# Reading a Nanobody Interface, One Swap at a Time

The target is a bacterial protein with an Activator of Hsp90 ATPase homologue 1/2-like C-terminal domain.

Target sequence: MAGPVSDEAVRSATGRDWEGWFGILAAAETGSEWSHRRLVELLKAGHVDTVSAWWRQMIVTRYEQHVGRRRAGQTLDTGFQVGVRRTLDAPVTEAWEALLAPGGLAAWLGADLEIEEGAHYGDPGGAHGQVRVVVPGDRLRLTWQPGDWPRASTLQVRVSSAGERRSVVSFHHEHLPDEAAREAMRTRWRSALDALADAAAG

The site combines a helix surface (A106, A107, L109), a second helix carrying R188 and S191, strand residues W144 and P146, and loops holding the acids D112, D123 and D148. The binder is a nanobody, numbered sequentially along its chain.

Starting binder: EVQLVESGGGQVETGGSLRLSCQASGSTDGIYRMAWFRQRPGKEREFVATISLKRGRTTYGSSVKGRFTISRDNAKSTVYLQMNSLKPEDTAVYYCYALWPYGSSWGQGTQVTVSS

Here is the predicted structure of the unmutated complex.
Amino acid sequence: MAGPVSDEAVRSATGRDWEGWFGILAAAETGSEWSHRRLVELLKAGHVDTVSAWWRQMIVTRYEQHVGRRRAGQTLDTGFQVGVRRTLDAPVTEAWEALLAPGGLAAWLGADLEIEEGAHYGDPGGAHGQVRVVVPGDRLRLTWQPGDWPRASTLQVRVSSAGERRSVVSFHHEHLPDEAAREAMRTRWRSALDALADAAAG
Amino acid sequence: EVQLVESGGGQVETGGSLRLSCQASGSTDGIYRMAWFRQRPGKEREFVATISLKRGRTTYGSSVKGRFTISRDNAKSTVYLQMNSLKPEDTAVYYCYALWPYGSSWGQGTQVTVSS
Repeated sequence: MAGPVSDEAVRSATGRDWEGWFGILAAAETGSEWSHRRLVELLKAGHVDTVSAWWRQMIVTRYEQHVGRRRAGQTLDTGFQVGVRRTLDAPVTEAWEALLAPGGLAAWLGADLEIEEGAHYGDPGGAHGQVRVVVPGDRLRLTWQPGDWPRASTLQVRVSSAGERRSVVSFHHEHLPDEAAREAMRTRWRSALDALADAAAG
Repeated sequence: EVQLVESGGGQVETGGSLRLSCQASGSTDGIYRMAWFRQRPGKEREFVATISLKRGRTTYGSSVKGRFTISRDNAKSTVYLQMNSLKPEDTAVYYCYALWPYGSSWGQGTQVTVSS
């Protein structure tokens, strides 16, 4: 687990140090305890161009800890996570091949990739990352970082048997920065799985 | 939200050419990759071509490589599919697909019919 984010890090990323942000939030709520969501919306309304969604969550979480509303560790870097899965009418080998074919990569990854541990991927404007684990016919683990995220998340794509003619493809995405990101990625991975299920059913 | 509208489909003879267009509208600034897929009669949807909007890199399905060309016009938020040397096997509904970091969108499709 990484240590606390420094004043230098938050200043570089957002234009203010921790004391500056705490002052803004304290002044806004004026002795009334605002909800986490309301504090995040305040930052969104006033600072959308300079503070990413992830940094807004971090700033509010750290403020809540600072004023005693949140225990240290409640918002540690476990982040948000999401899992989606779909049964395909194809055996594991065909599902794995469909996942990594150009059509599969176009649908779920949105980038060109040579599947090998250590390989990098990412188009400008999309998420970038690196392949961490490849177990052929079984699973792929990679980092996933859109340009506005301060750190990478972890995506694991797994294929498992559901019988000789069927398989399950699972996406598990961890270290997501907030609930909005989690729901957006849930939708994206479900759409990708639907496209893969259509392709594999042949 | 992103809306995709395909156009340029129609009927053409074997050996002919067609050019499909797909225009994106709505919140298009985040779109970084677009693609064409198709669904032939009685078949599953299959990959045709994809293009990275910033770099212009392209990848093609094996059945269309050498005959089809995907291209982009970023100022118009539009991608094209130039289809040459068309065969009856290319008869399909052609779908546009767009990706941004947090989502994706499909078009409604445009019919291409290649007659003998």

Its CDR1 and CDR2 loops face the target's D123 side, while CDR3 reaches toward A107, R188 and W149. Every structure and every verdict on binding here is computed, not measured in a laboratory.

## R33N/Y97D/Y102W

**Problem:** R33 (CDR1) forms a salt bridge with the target's D123 and hydrogen-bonds to the backbone of G110. In CDR3, Y97 packs against A107 and hydrogen-bonds to its backbone, while Y102 hydrogen-bonds to D148 and W149. Assume all three swaps are introduced. Is binding to the target predicted to drop?

**Solution:** Yes, predicted to drop sharply, so none is kept. The model no longer places the binder reliably. Y97D may contribute by trading an aromatic ring for a charge beside an alanine, but the three effects can't be separated.

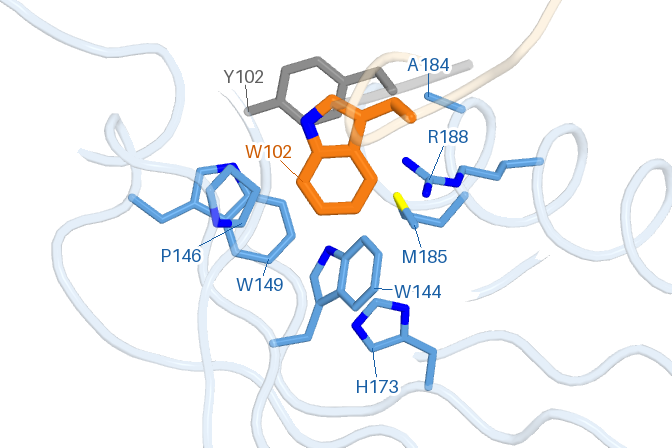
Y102W laid onto the earlier design's pose, with the old side chain gray, the new one orange and target residues including W144, W149 and R188 blue. Here and below, any dashes link polar atoms that lie close in one sampled model; some don't hold up in repeat predictions, and the text doesn't count them.

## G30L

**Problem:** G30, in CDR1, only grazes the target's G125. Would G30L help or hurt the interaction with the target?

**Solution:** Neither, really: predicted binding is about level, and G30 stays. L30 also just grazes G125, so the larger greasy side chain probably finds little to press against.

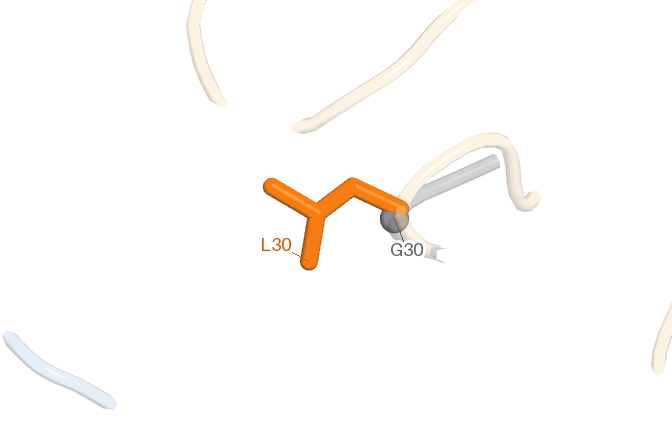
G30L, with no target residue close enough to be drawn.

## S52D/K54D/R57D

**Problem:** Three CDR2 positions change together. S52 hydrogen-bonds to the target's D123, K54 packs against P124, and R57 sits at the edge of contact with D112. Should the triple swap be considered a gain-of-binding variant?

**Solution:** No, it is predicted to lose binding by a wide margin, and the best design so far is unchanged. No dependable placement remains. Three new acids near the target's own D112 and D123 likely invite charge repulsion, though the blame can't be divided among them.

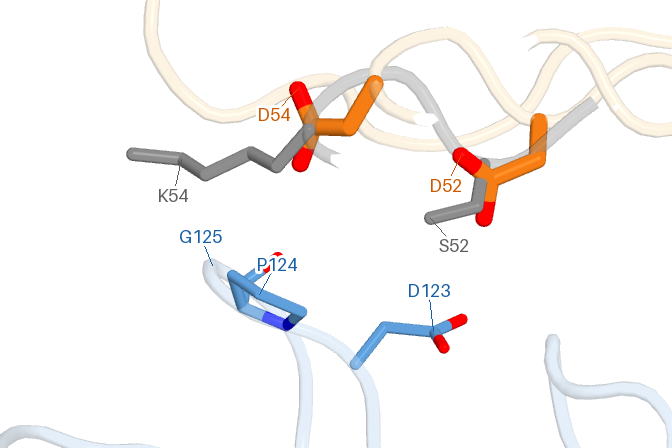
K54D and S52D beside the target's D123, P124 and G125.

## Y97K

**Problem:** Y97 changes alone this time. It packs against the target's A107 and hydrogen-bonds to that residue's backbone. Assume Y97K is introduced. Is binding predicted to drop?

**Solution:** Yes, and the predicted drop is large, so Y97 stays. The model can't settle on a binding arrangement. Lysine has no aromatic ring and brings a charge to a spot lined by alanine, a likely poor match.

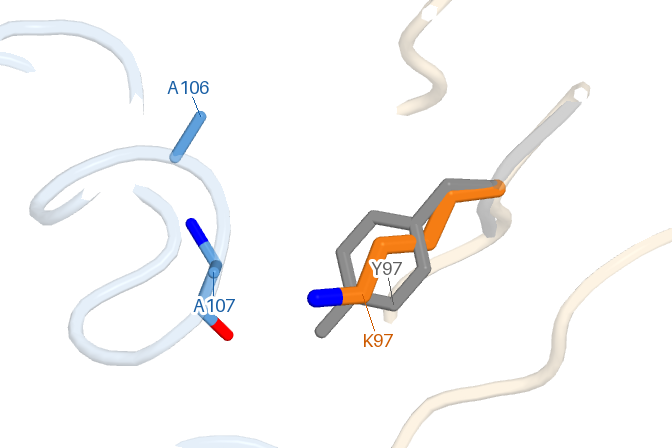
Y97K laid onto the earlier design's pose, near the target's A106 and A107.

## P101V/Y102T/S104Y

**Problem:** These CDR3 residues all touch the target. P101 hydrogen-bonds to R188 through its own backbone, Y102 packs against P146, W149 and A184 as well as hydrogen-bonding to D148 and W149, and S104 hydrogen-bonds to S191. Would the triple swap help or hurt the interaction?

**Solution:** Hurt, and badly, by the model's estimate; all three original residues stay. The interface is no longer predicted with any certainty. Threonine is probably too small to replace Y102's ring, but this step doesn't show which swap matters most.

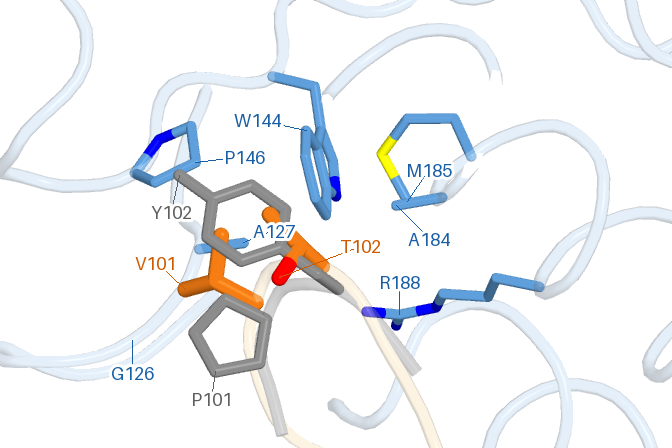
P101V and Y102T among target residues including W144, P146 and R188.

## L99W

**Problem:** L99, in CDR3, packs against the target's G110 and R188. Should L99W be considered a gain-of-binding variant?

**Solution:** No, it is predicted to lose binding heavily, and L99 remains. The modelled complex becomes unreliable. Tryptophan is greasy like leucine but much bulkier, so size is the likelier problem.

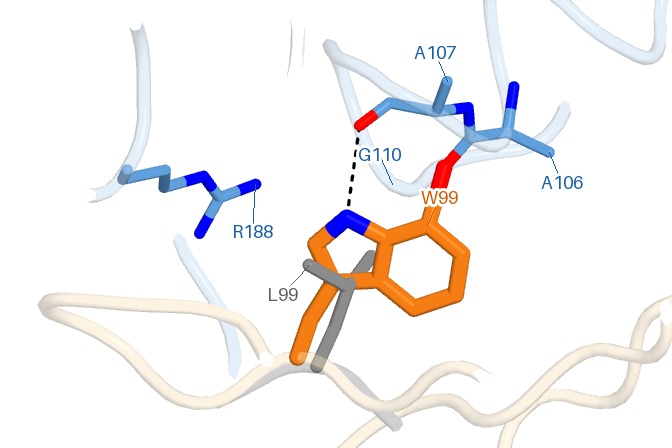
L99W near the target's A106, A107, G110 and R188.

## R33D

**Problem:** Return to R33, with its salt bridge to the target's D123 and its contacts with G110. Assume R33D is introduced. Is binding predicted to drop?

**Solution:** Yes, far below the best design so far, so R33 stays for now. The model finds no trustworthy fit. The swap reverses the charge facing D123, and acid near acid probably repels.

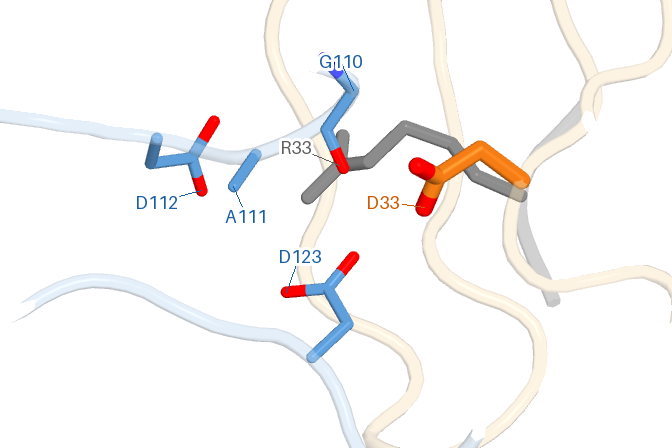
R33D laid onto the earlier design's pose, near the target's G110, A111, D112 and D123.

## R33N

**Problem:** The same arginine now becomes asparagine, which is shorter and uncharged. Would R33N help or hurt the interaction with the target?

**Solution:** Help, with a large predicted gain. N33 is carried forward. It keeps only packing against G110, giving up the salt bridge and hydrogen bond. Nearby, Y32 gains a hydrogen bond to the backbone of L109, and K54 and R55 now pack against D123. A smaller side chain may let these neighbors settle better, though the contacts don't fully explain so large a gain.

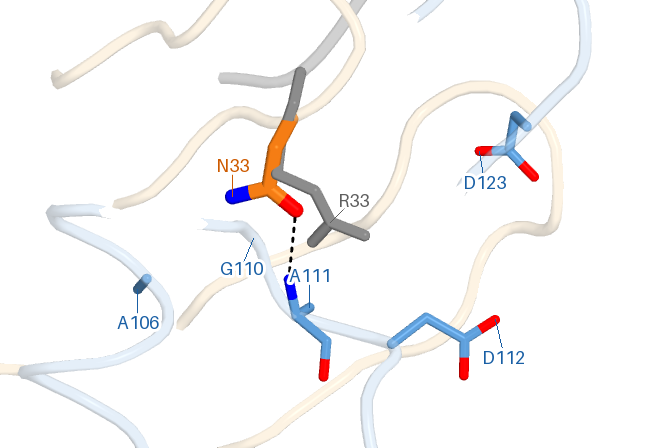
R33N near target residues including G110, D112 and D123.

## Y102R

**Problem:** In the best design so far, Y102 hydrogen-bonds to the target's D148 and W149 and packs against W149, A184 and M185. Should Y102R be considered a gain-of-binding variant?

**Solution:** No, predicted binding falls steeply, and Y102 stays. The pose loses its certainty. Arginine could in principle pair with D148, but it lacks the aromatic ring, which probably matters more here.

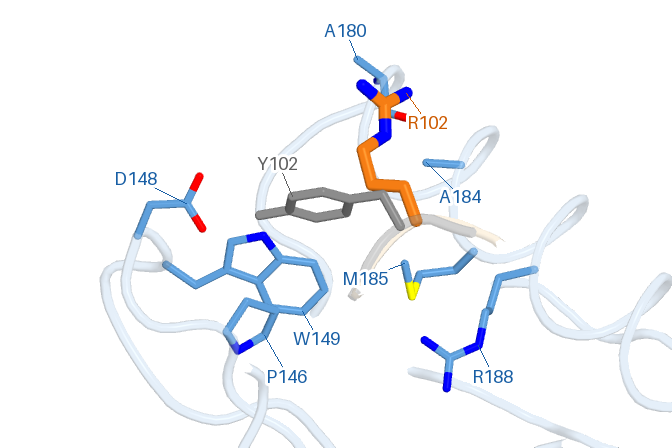
Y102R laid onto the earlier design's pose, among target residues including P146, D148 and W149.

## Y32T/R57I/Y97E

**Problem:** Y32 hydrogen-bonds to the target's R188 and to the backbone of L109. R57 now forms a salt bridge with D112, and Y97 still holds A107. Assume all three are swapped. Is binding predicted to drop?

**Solution:** Yes, very markedly, so none is adopted. The model gives no firm binding arrangement. Isoleucine cannot form R57's salt bridge, a plausible part of the loss, but the swaps came together and share the result.

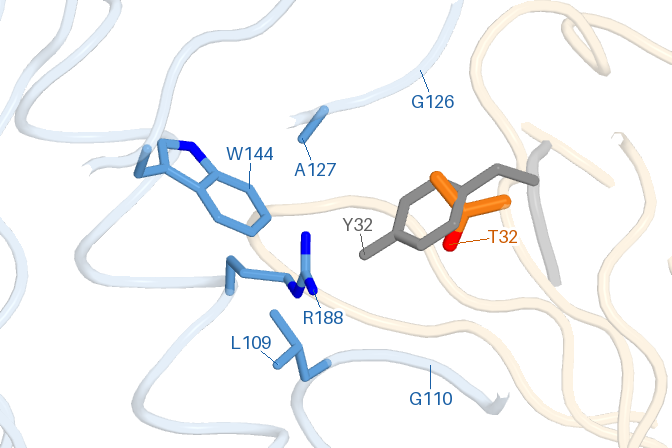
Y32T laid onto the earlier design's pose, near target residues including L109, G126 and R188.

## Y32D

**Problem:** Y32 now changes alone, putting at risk its hydrogen bonds to the target's R188 and the L109 backbone, and its packing against G126. Would Y32D help or hurt the interaction?

**Solution:** Neither, really: the prediction is about level, and Y32 is retained. D32 hydrogen-bonds to the backbone of A127 instead, while the binder's P101 gains packing against W144. These new contacts may offset the lost ones.

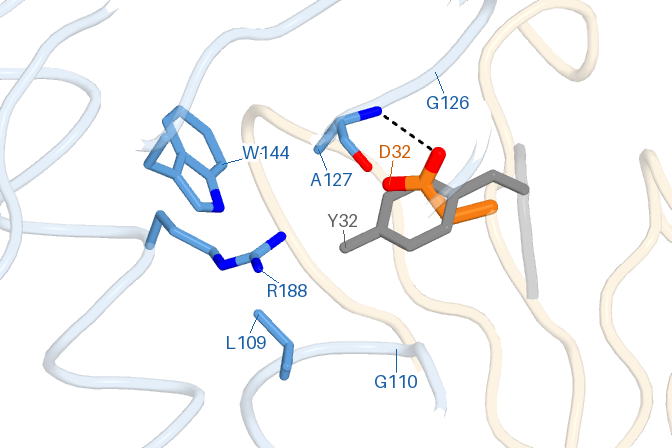
Y32D near target residues including L109, A127 and R188.

## R57D/L99D/G103W

**Problem:** R57 forms a salt bridge with the target's D112, L99 packs against L109, and G103 just brushes R188. Should this triple swap be considered a gain-of-binding variant?

**Solution:** No, it is predicted to lose binding severely, and nothing carries over. The complex can't be placed with confidence. L99D likely suits greasy L109 poorly, and R57D sets acid near acid, but no single swap can be held responsible.

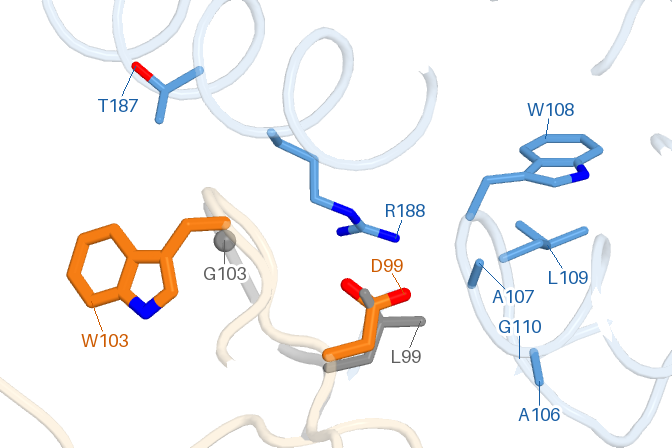
L99D and G103W laid onto the earlier design's pose, near target residues including A107, L109 and R188.

## R55G

**Problem:** R55, in CDR2, packs against the target's D123 and forms a salt bridge with it. Assume R55G is introduced. Is binding predicted to drop?

**Solution:** No, it's predicted to rise, by a clear margin, and G55 is carried forward alongside N33. G55 itself hardly meets D123, but Y32 gains packing against G110 and K54 against G125. Removing a bulky side chain may give these neighbors room; the contacts alone don't settle it.

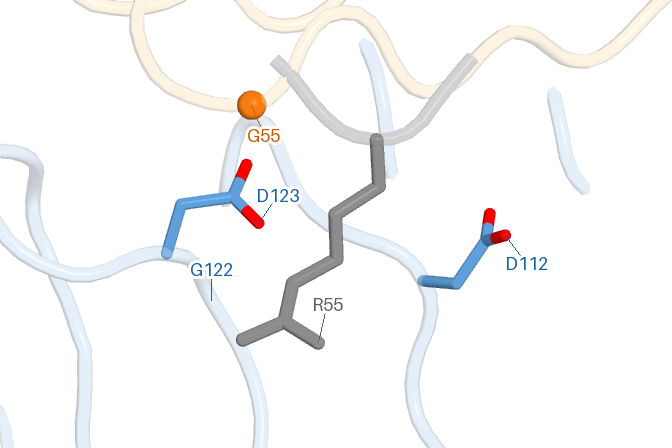
R55G near the target's D112, G122 and D123.

## L99I/P101F/S104T

**Problem:** L99 packs against the target's L109 and R188. P101 packs against P146, with its backbone hydrogen-bonded to R188, and S104 scarcely reaches S191. Would the triple swap help or hurt the interaction?

**Solution:** Help, with a clear predicted gain, and all three join the best design so far. I99 adds packing against W108 and G110. F101 keeps its backbone bond and spreads over G126, P146, G147 and D148. T104 packs against S191 and hydrogen-bonds to it. Greater greasy contact from F101 is a likely contributor, but the credit is shared.

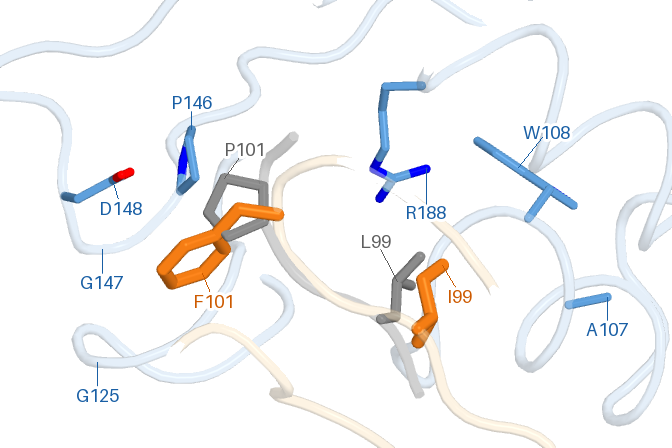
P101F and L99I among target residues including W108, P146 and R188.

## N33S

**Problem:** N33 packs against the target's G110. Should N33S be considered a gain-of-binding variant?

**Solution:** No, binding is predicted to be about neutral, and N33 stays. S33 keeps the G110 contact, though Y32 loses packing against L109, and I99 against W108 and L109. Both side chains are small, polar and uncharged, which may be why little changes.

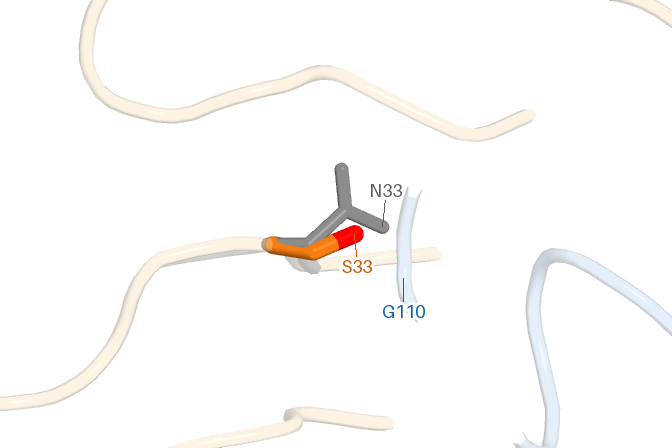
N33S beside the target's G110, with the old binder laid onto the new pose.

## G55Y

**Problem:** G55 now hydrogen-bonds to the target's D123 through its backbone. Assume G55Y is introduced. Is binding predicted to drop?

**Solution:** No, predicted to stay about level, so G55 is retained. Y55 packs against D123 and P124, and F101 gains A127 and W144. Meanwhile, K54 loses its packing against D123 and G125, and Y32 its packing against L109. The gains and losses plausibly cancel.

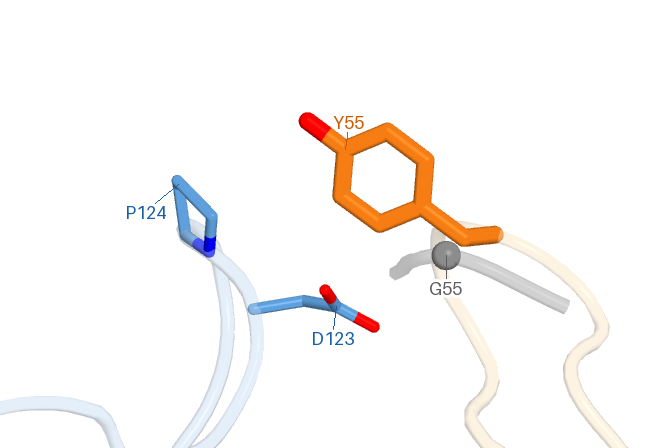
G55Y near the target's D123 and P124.

## T50I

**Problem:** T50, in CDR2, packs against the target's A106. Would T50I help or hurt the interaction?

**Solution:** Hurt, to a plain degree, by prediction; T50 stays. I50 packs against both A106 and G110, and N33 gains a hydrogen bond to G110's backbone. But K54's packing and G55's backbone hydrogen bond at D123 both disappear, as does Y32's packing against L109. Those losses probably outweigh the added greasy contact.

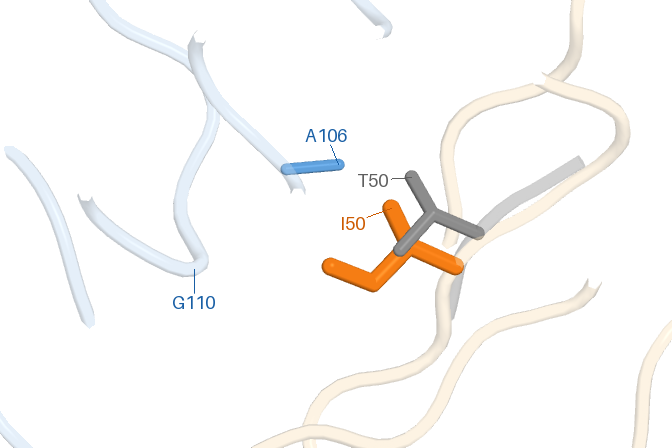
T50I near the target's A106 and G110.

## The overall best design

The best design overall carries R33N, R55G, L99I, P101F and S104T, and is predicted to bind far better than the start.

Final binder: EVQLVESGGGQVETGGSLRLSCQASGSTDGIYNMAWFRQRPGKEREFVATISLKGGRTTYGSSVKGRFTISRDNAKSTVYLQMNSLKPEDTAVYYCYAIWFYGTSWGQGTQVTVSS

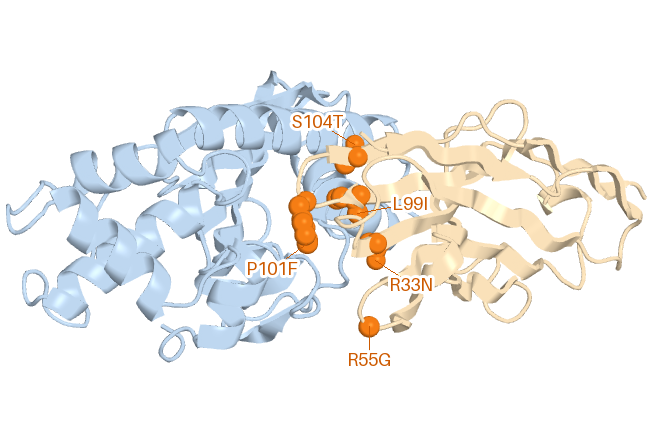
The whole final complex, with the target pale blue, the binder pale orange and the side chains that differ from the start shown as orange spheres.

## What this target wants from a binder

The predictions favor an aromatic anchor at each end of CDR3. Y97 suits the alanine-lined helix, where lysine alone fails and acids appear only in failing combinations. Y102 suits the D148 and W149 region, where arginine alone fails.

Between them, position 99 favors a compact greasy residue: tryptophan fails alone, while isoleucine succeeds in company. F101 and T104 belong to that same successful trio, so their separate worth is unproven.

Near D123, the computed results favor restraint. Position 33 does best with a small, uncharged polar residue, and aspartate there is costly. Glycine improves on arginine at 55, with tyrosine about level. Threonine beats isoleucine at 50. Keeping R57 looks sensible, though its replacements were tried only in groups, as were acids at 52 and 54. Positions 30 and 32 each tolerate the one swap tested alone.

Above all, avoid adding acids beside the target's acids, and don't assume that a salt bridge must be kept: the predictions favor losing two of them.